# Mutating a minibinder against a DUF3622 domain-containing protein

The target was a DUF3622 domain-containing protein, with this sequence: MSENKKFTIRLTEKRNGWSAEIIRQVTSRRTVVSKREMGFESQELAQAWADKELAGFIENQAKRNERKAEARAAKAAAAVVSEE

The starting design was a 93-residue minibinder: SEEEEVLLEIYEMLERYIQQFHNGEEIDAIGFLKLVKVFVKLRKEFRKVVIKMLRKSGKFAEDDIEEVADSKLETMANVLEEILEDLEEEENN

This is the structural model for those sequences.
Amino acid sequence: MSENKKFTIRLTEKRNGWSAEIIRQVTSRRTVVSKREMGFESQELAQAWADKELAGFIENQAKRNERKAEARAAKAAAAVVSEE
Amino acid sequence: SEEEEVLLEIYEMLERYIQQFHNGEEIDAIGFLKLVKVFVKLRKEFRKVVIKMLRKSGKFAEDDIEEVADSKLETMANVLEEILEDLEEEENN
């Protein structure tokens, strides 16, 4: 049931340091920035932050999906009981 | 000013809702929706408050402040939309 949600990392060097972005693919042609942090002193620091955040995004999306599946199952079970 | 302080409090409350969402926690839909409506209606006023907040922090050069503020507001808007989509999915399923 999940959308084709794909998270990617984008690092960009700016005059105020490195910027790290977590990008969410909304559709095949549309992306949005879901989280951005700026001012990293190095590319390595920005990458480390982004790797950690991406892992969290994936894990927490799975938590939400599981919670929704449990709610659907409970609703379906309640509907069966009321038919009797 | 008092109005600016209230807007900053609302901005921070929205950040806390976003953090709850990113943590996989349930969101108080009624409270969240009220604040999203304020954010959408008063987006330009929130920009001014965020700019002032960033200046006070001293973390960024003056030449960068507006870009950082716009970045923070854009990211917030994107996540608020994501949360709204998630809440609508629960309601429809």

All the structures and outcomes that follow were computed rather than measured, and real binding may differ.

## 1. Tyrosine in place of Thr75

The first mutant put tyrosine in place of Thr75, on the binder's third helix, and was predicted to diminish binding sharply. The threonine had only grazed the target's strand from Val33 to Arg36, and with tyrosine the binder could not be placed reliably. Perhaps there was too little room for a ring. The starting sequence remained the working design.

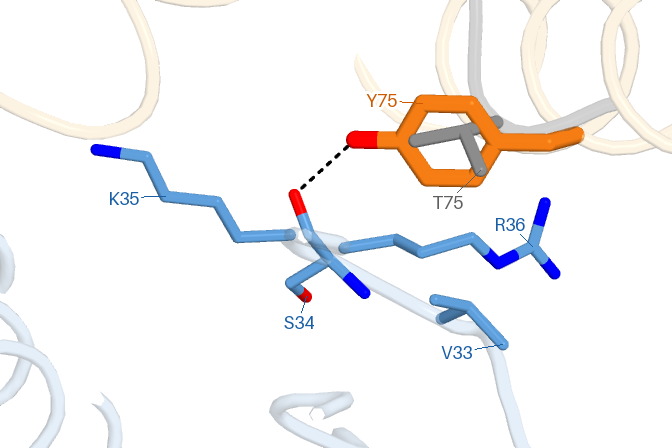
Tyrosine (orange) in place of Thr75 (gray), with target residues Val33 to Arg36 in blue. Dashes in these pictures mark polar contacts in a single prediction; only those that persist from model to model count as bonds in the text.

## 2. Glutamate in place of Gly24

Glutamate in place of Gly24, in a binder loop, was disfavored by the calculation. The glycine backbone had formed a hydrogen bond with the target's Arg67, whereas the mutant gave no dependable complex. An acid near arginine might sound attractive, but this loop may have needed a backbone shape that glycine adopts more easily.

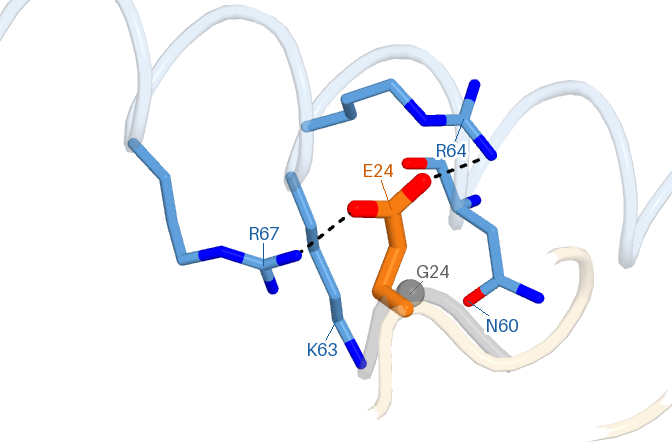
Glutamate in place of Gly24, with the target's Asn60, Lys63, Arg64 and Arg67.

## 3. Tyrosine in place of Asp63

Tyrosine in place of Asp63, in the loop before the binder's third helix, was predicted to boost binding greatly. The aspartate had merely brushed the target's Arg15, while the tyrosine rested against its Asn16 and Met38. Nearby, binder Glu62 gained a backbone hydrogen bond to Asn16, and binder Asp64 lost its salt bridge to Arg15. Covering the greasy methionine with a ring was plausibly worth more than that charge pair. This became the working design.

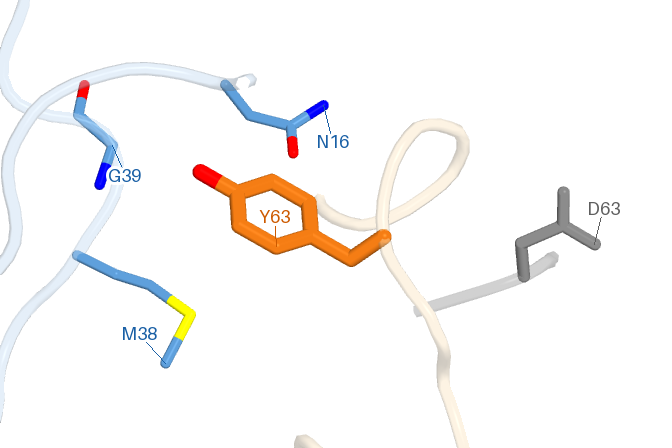
Tyrosine in place of Asp63, with the old binder laid onto the new pose beside target Asn16, Met38 and Gly39.

## 4. Tyrosine in place of His22

With tyrosine in place of His22, on the first helix, the design was expected to be a weaker binder. Both residues lay against the target's Phe57 and made a backbone hydrogen bond to its Asn60. Elsewhere, binder Thr75 gained contact with target Val33, and binder Glu82 lost a salt bridge to target Lys5. The contacts at the mutated site did not explain the decline.

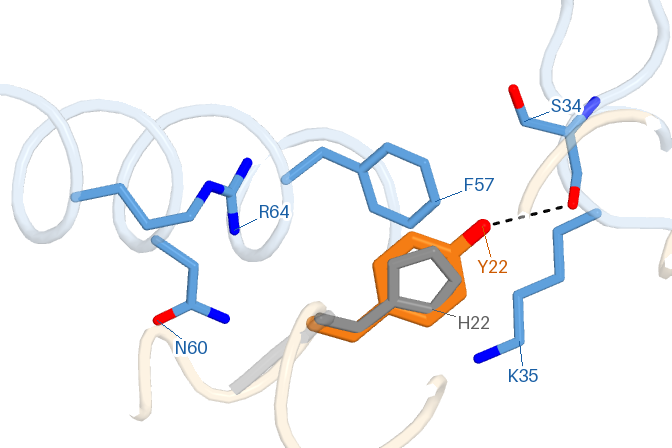
Tyrosine in place of His22, with target residues including Phe57 and Asn60.

## 5. Leucine in place of Glu25

Leucine in place of Glu25, in a binder loop, left predicted binding about the same. Either side chain only skimmed the target's Arg67, so its chemistry probably mattered little. The bridge from binder Glu82 to target Lys5 disappeared here too, without evident cost. The working design kept Glu25.

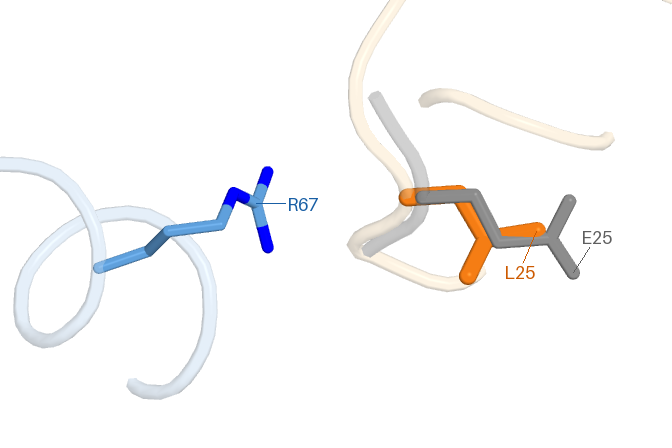
Leucine in place of Glu25, with the target's Arg67.

## 6. Glutamate in place of Tyr63

Glutamate in place of the binder's Tyr63 was expected to reduce affinity. The loop gave up its contacts with target Asn16 and Met38, including the hydrogen bond from binder Glu62. Instead, binder Glu63 and Asp64 formed salt bridges to target Arg15, and binder Glu67 to target Lys14. Farther off, binder Asn93 lost touch with target Arg72.

So both acids had fared worse than tyrosine, possibly because exposed charges are already well satisfied by water and gain little from pairing. Tyr63 stayed.

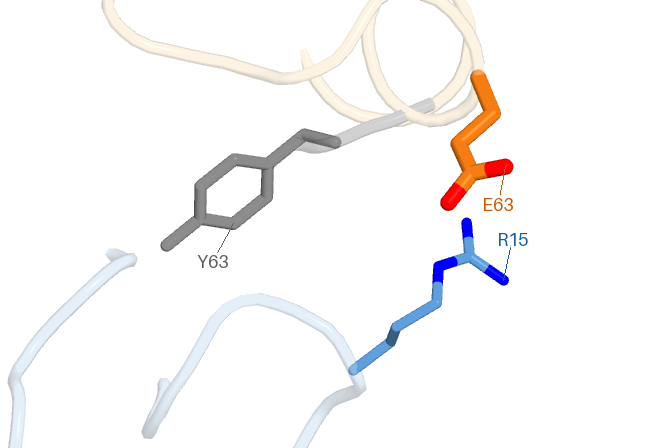
Glutamate in place of Tyr63, with the old binder laid onto the new pose beside target Arg15.

## 7. Aspartate in place of Phe21

Aspartate in place of Phe21, on the binder's first helix, was strongly disfavored by the calculation. The phenylalanine had leaned on the target's Arg64 and hydrogen-bonded to it through the backbone. With aspartate, no trustworthy arrangement emerged. Arginine offers a flat face and a hydrocarbon stem as well as a charge, and those surfaces probably suited the ring.

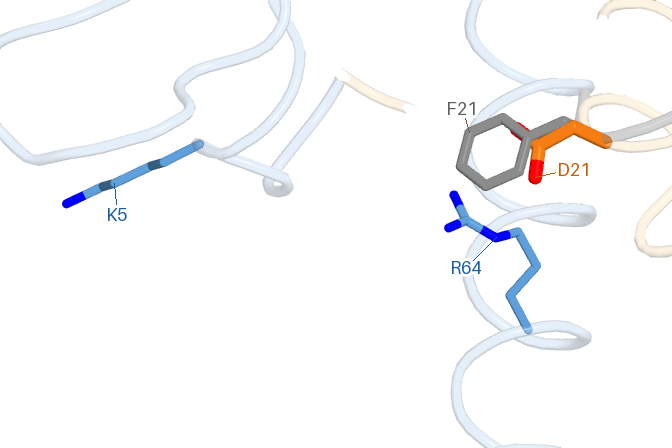
Aspartate in place of Phe21, with the target's Lys5 and Arg64.

## 8. Glutamine in place of Asp86

Next came glutamine in place of Asp86, on the binder's third helix, a mutation predicted to diminish binding severely. The aspartate had made a salt bridge with the target's Lys68, and the longer, neutral amide left the binder's position uncertain. This particular charge pair therefore seemed to matter.

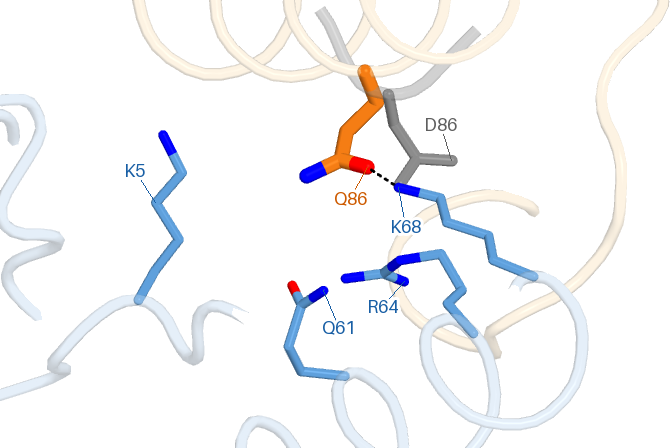
Glutamine in place of Asp86, with the target's Lys5, Gln61, Arg64 and Lys68.

## 9. Phenylalanine in place of His22

The mutant with phenylalanine in place of His22 was expected to be a much weaker binder. Histidine had met the target's Phe57 and Asn60, but phenylalanine yielded no convincing complex. Recall that tyrosine had also fallen short, though less badly. Histidine's small, polar ring may have fitted best, with tyrosine's hydroxyl preserving some of that polarity.

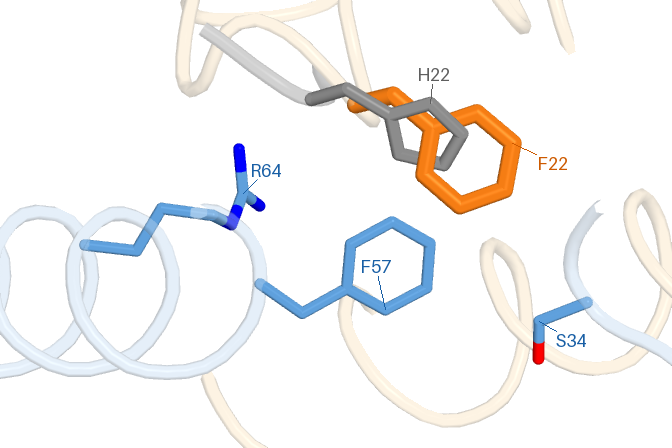
Phenylalanine in place of His22, with the target's Ser34, Phe57 and Arg64.

## 10. Glutamate in place of Lys72

Glutamate in place of Lys72 reversed a charge on the binder's third helix and was expected to reduce affinity greatly. Yet neither residue made a lasting contact with the target, and the only loss was between binder Asn93 and target Arg72. The contacts did not account for so large an effect.

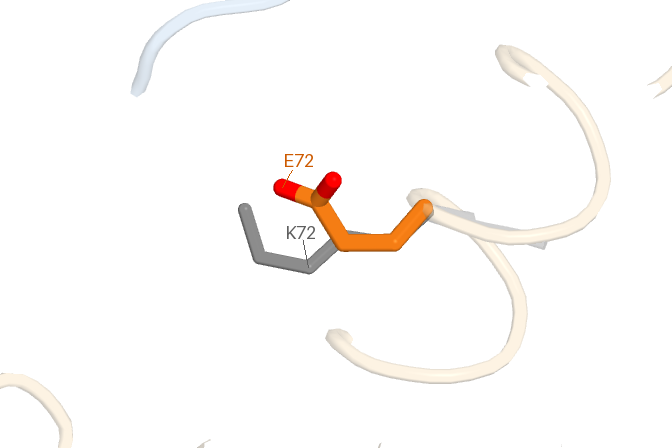
Glutamate in place of Lys72, with no target residue close enough to be drawn.

## 11. Phenylalanine in place of Glu82

Phenylalanine in place of Glu82, also on the binder's third helix, was heavily disfavored by the calculation. The glutamate had lain along the target's Arg24, forming salt bridges with it and with target Lys5. The mutant had no reliable docking position, which suggested that this ring could not make up for what was removed.

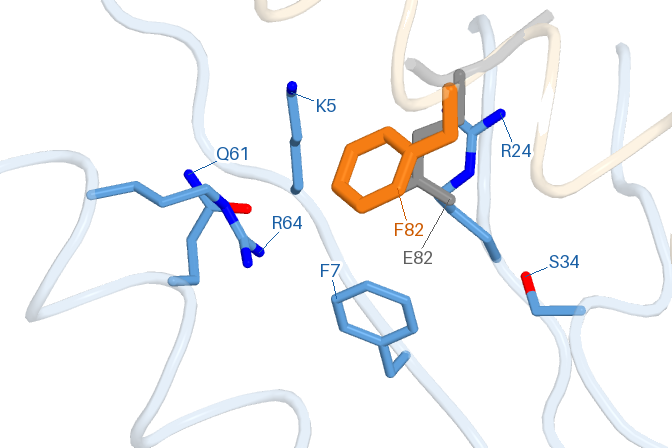
Phenylalanine in place of Glu82, with target residues including Lys5, Phe7 and Arg24.

## 12. Tryptophan in place of Phe60

Tryptophan in place of Phe60, in a binder loop, was neither favored nor disfavored by the calculation. Both rings sat against the target's Met38, so the larger one apparently added little. Once again, the bridge from binder Glu82 to target Lys5 vanished with no clear penalty. The working design retained Phe60.

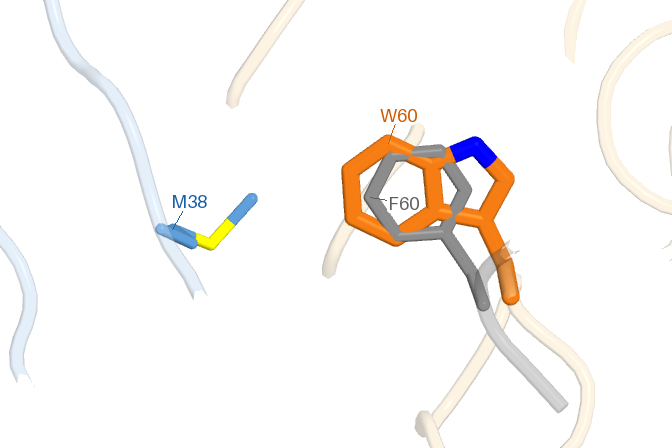
Tryptophan in place of Phe60, with the target's Met38.

## 13. Tryptophan in place of Glu82

Tryptophan in place of the binder's Glu82 was expected to enhance affinity. The salt bridges to target Lys5 and Arg24 were gone, but the new side chain stayed against Arg24 and also reached the target's Phe7, Ser34 and Phe57.

Why tryptophan, when phenylalanine had done so badly? Being aromatic was evidently not enough. The broader indole may have spanned a patch that phenylalanine could not, and its ring nitrogen may have better suited the partly polar surroundings. Trp82 joined Tyr63 in the working design.

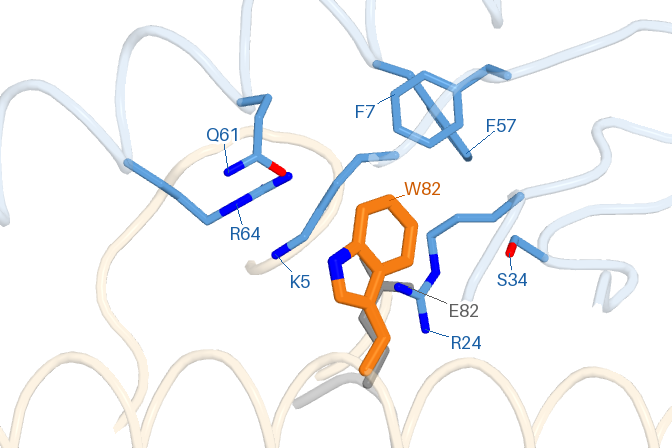
Tryptophan in place of Glu82, with target residues including Phe7, Arg24, Ser34 and Phe57.

## 14. Valine in place of Thr75

Valine in place of the binder's Thr75 was predicted to boost binding. By now the threonine rested on the target's Ser34. Valine instead nestled against target Val33 and Arg36, and binder Glu74 gained a salt bridge to that arginine. Valine is about the size of threonine, with a methyl for the hydroxyl, so it presumably added nonpolar contact without tyrosine's bulk. This mutation was carried forward.

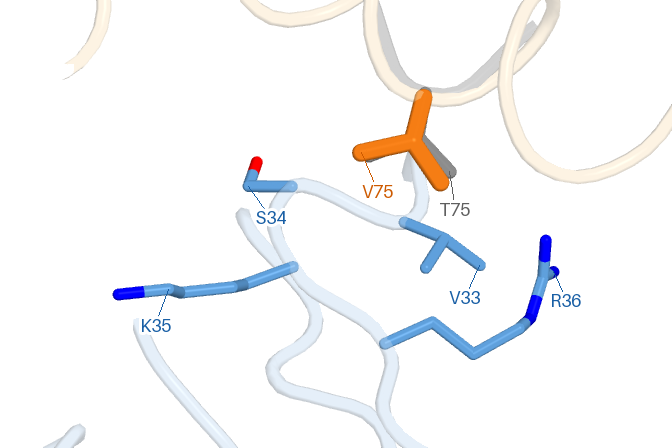
Valine in place of Thr75, with target residues Val33 to Arg36.

## 15. Histidine in place of Asn23

With histidine in place of Asn23, on the binder's first helix, expected affinity was essentially unchanged. Both residues made only glancing contact with the target's Asn60 and Lys63, so the ring seemed to find nothing new to hold. Asn23 stayed.

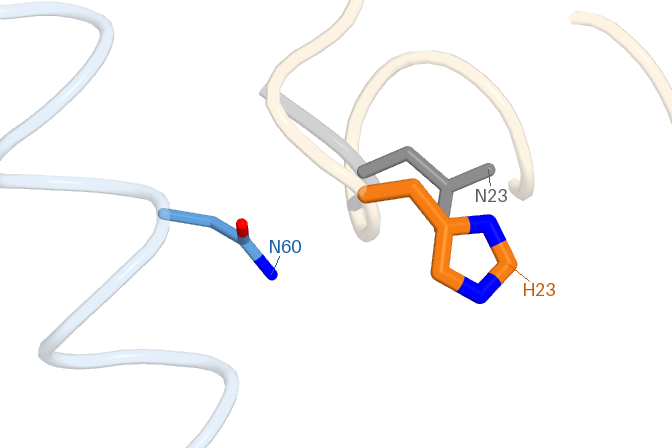
Histidine in place of Asn23, with the target's Asn60.

## 16. Arginine in place of Lys59

Arginine in place of Lys59, in a binder loop, made little difference to predicted binding. The lysine had no consistent partner on the target, while arginine formed a salt bridge to its Glu37. Competition from water may have cancelled the benefit, and the mutation was not kept.

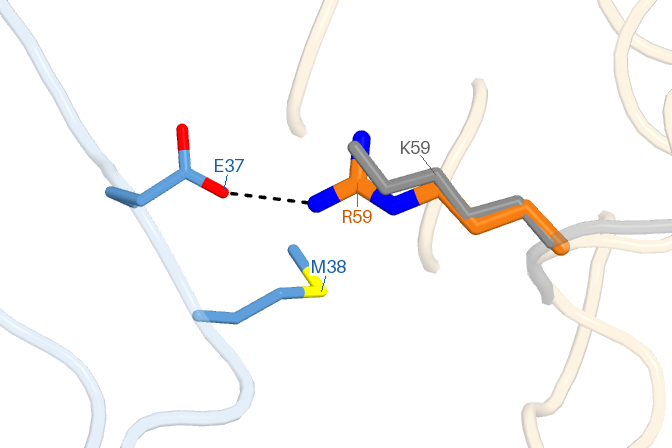
Arginine in place of Lys59, with the target's Glu37 and Met38.

## 17. Isoleucine in place of Asn78

Isoleucine in place of Asn78, on the binder's third helix, was predicted to diminish binding. It preserved the contact with target Val32 but could not replace asparagine's hydrogen bond to the backbone of target Val33.

Other contacts shifted as well. Binder Gln19, His22 and Lys59 gained polar links to target Lys35, Ser34 and Glu37, respectively, while binder Tyr63, Glu81 and Trp82 parted from target Met38, Arg30 and Ser34. The asparagine's hydrogen bond may have kept the helix aligned along the strand, and Asn78 was retained.

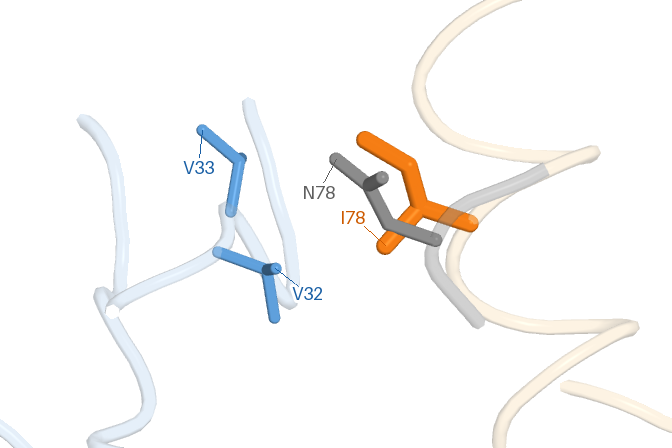
Isoleucine in place of Asn78, with the target's Val32 and Val33.

## What this target wanted from a binder

The best design overall carried tyrosine in place of Asp63, valine in place of Thr75 and tryptophan in place of Glu82. It was expected to be a far stronger binder than the start, and its interface was predicted with confidence.

Its sequence was: SEEEEVLLEIYEMLERYIQQFHNGEEIDAIGFLKLVKVFVKLRKEFRKVVIKMLRKSGKFAEYDIEEVADSKLEVMANVLEWILEDLEEEENN

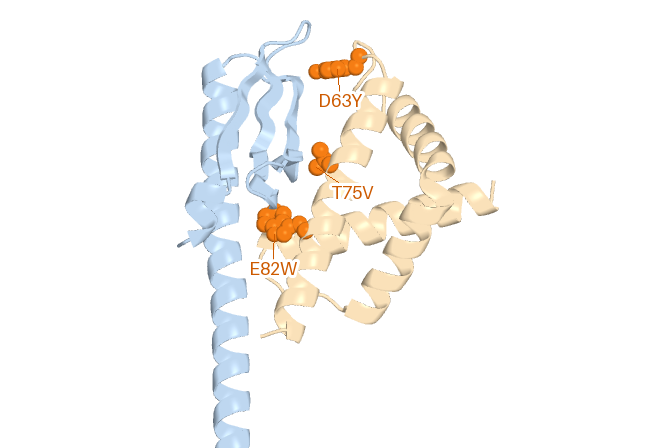
The whole final complex, with the target pale blue, the binder pale orange and the side chains that differ from the start as orange spheres.

Along the binder's third helix, the predictions favored side chains closely matched to their sites. Position 75 suited a small nonpolar residue against the target's Val33 and Arg36, and position 78 an asparagine that could hydrogen-bond to the strand's backbone. Position 82 preferred tryptophan, reaching target Phe7 and Phe57, while position 86 did better with an acid facing target Lys68.

In the preceding loop, they favored tyrosine at 63 beside the target's Asn16 and Met38, and accepted either phenylalanine or tryptophan at 60. Around the end of the first helix, they favored keeping the binder's Phe21 against target Arg64, its His22 against target Phe57, and its Gly24 beside target Arg67.

The choices to avoid, by these predictions, were acids at binder positions 21, 24, 63 and 72, tyrosine at 22 or 75, phenylalanine at 22 or 82, isoleucine at 78 and glutamine at 86. Although this face of the target was rich in lysine and arginine, added acids or salt bridges were no dependable route to improvement. The predicted gains came from nonpolar surface of suitable size and shape, with the key polar contacts left in place.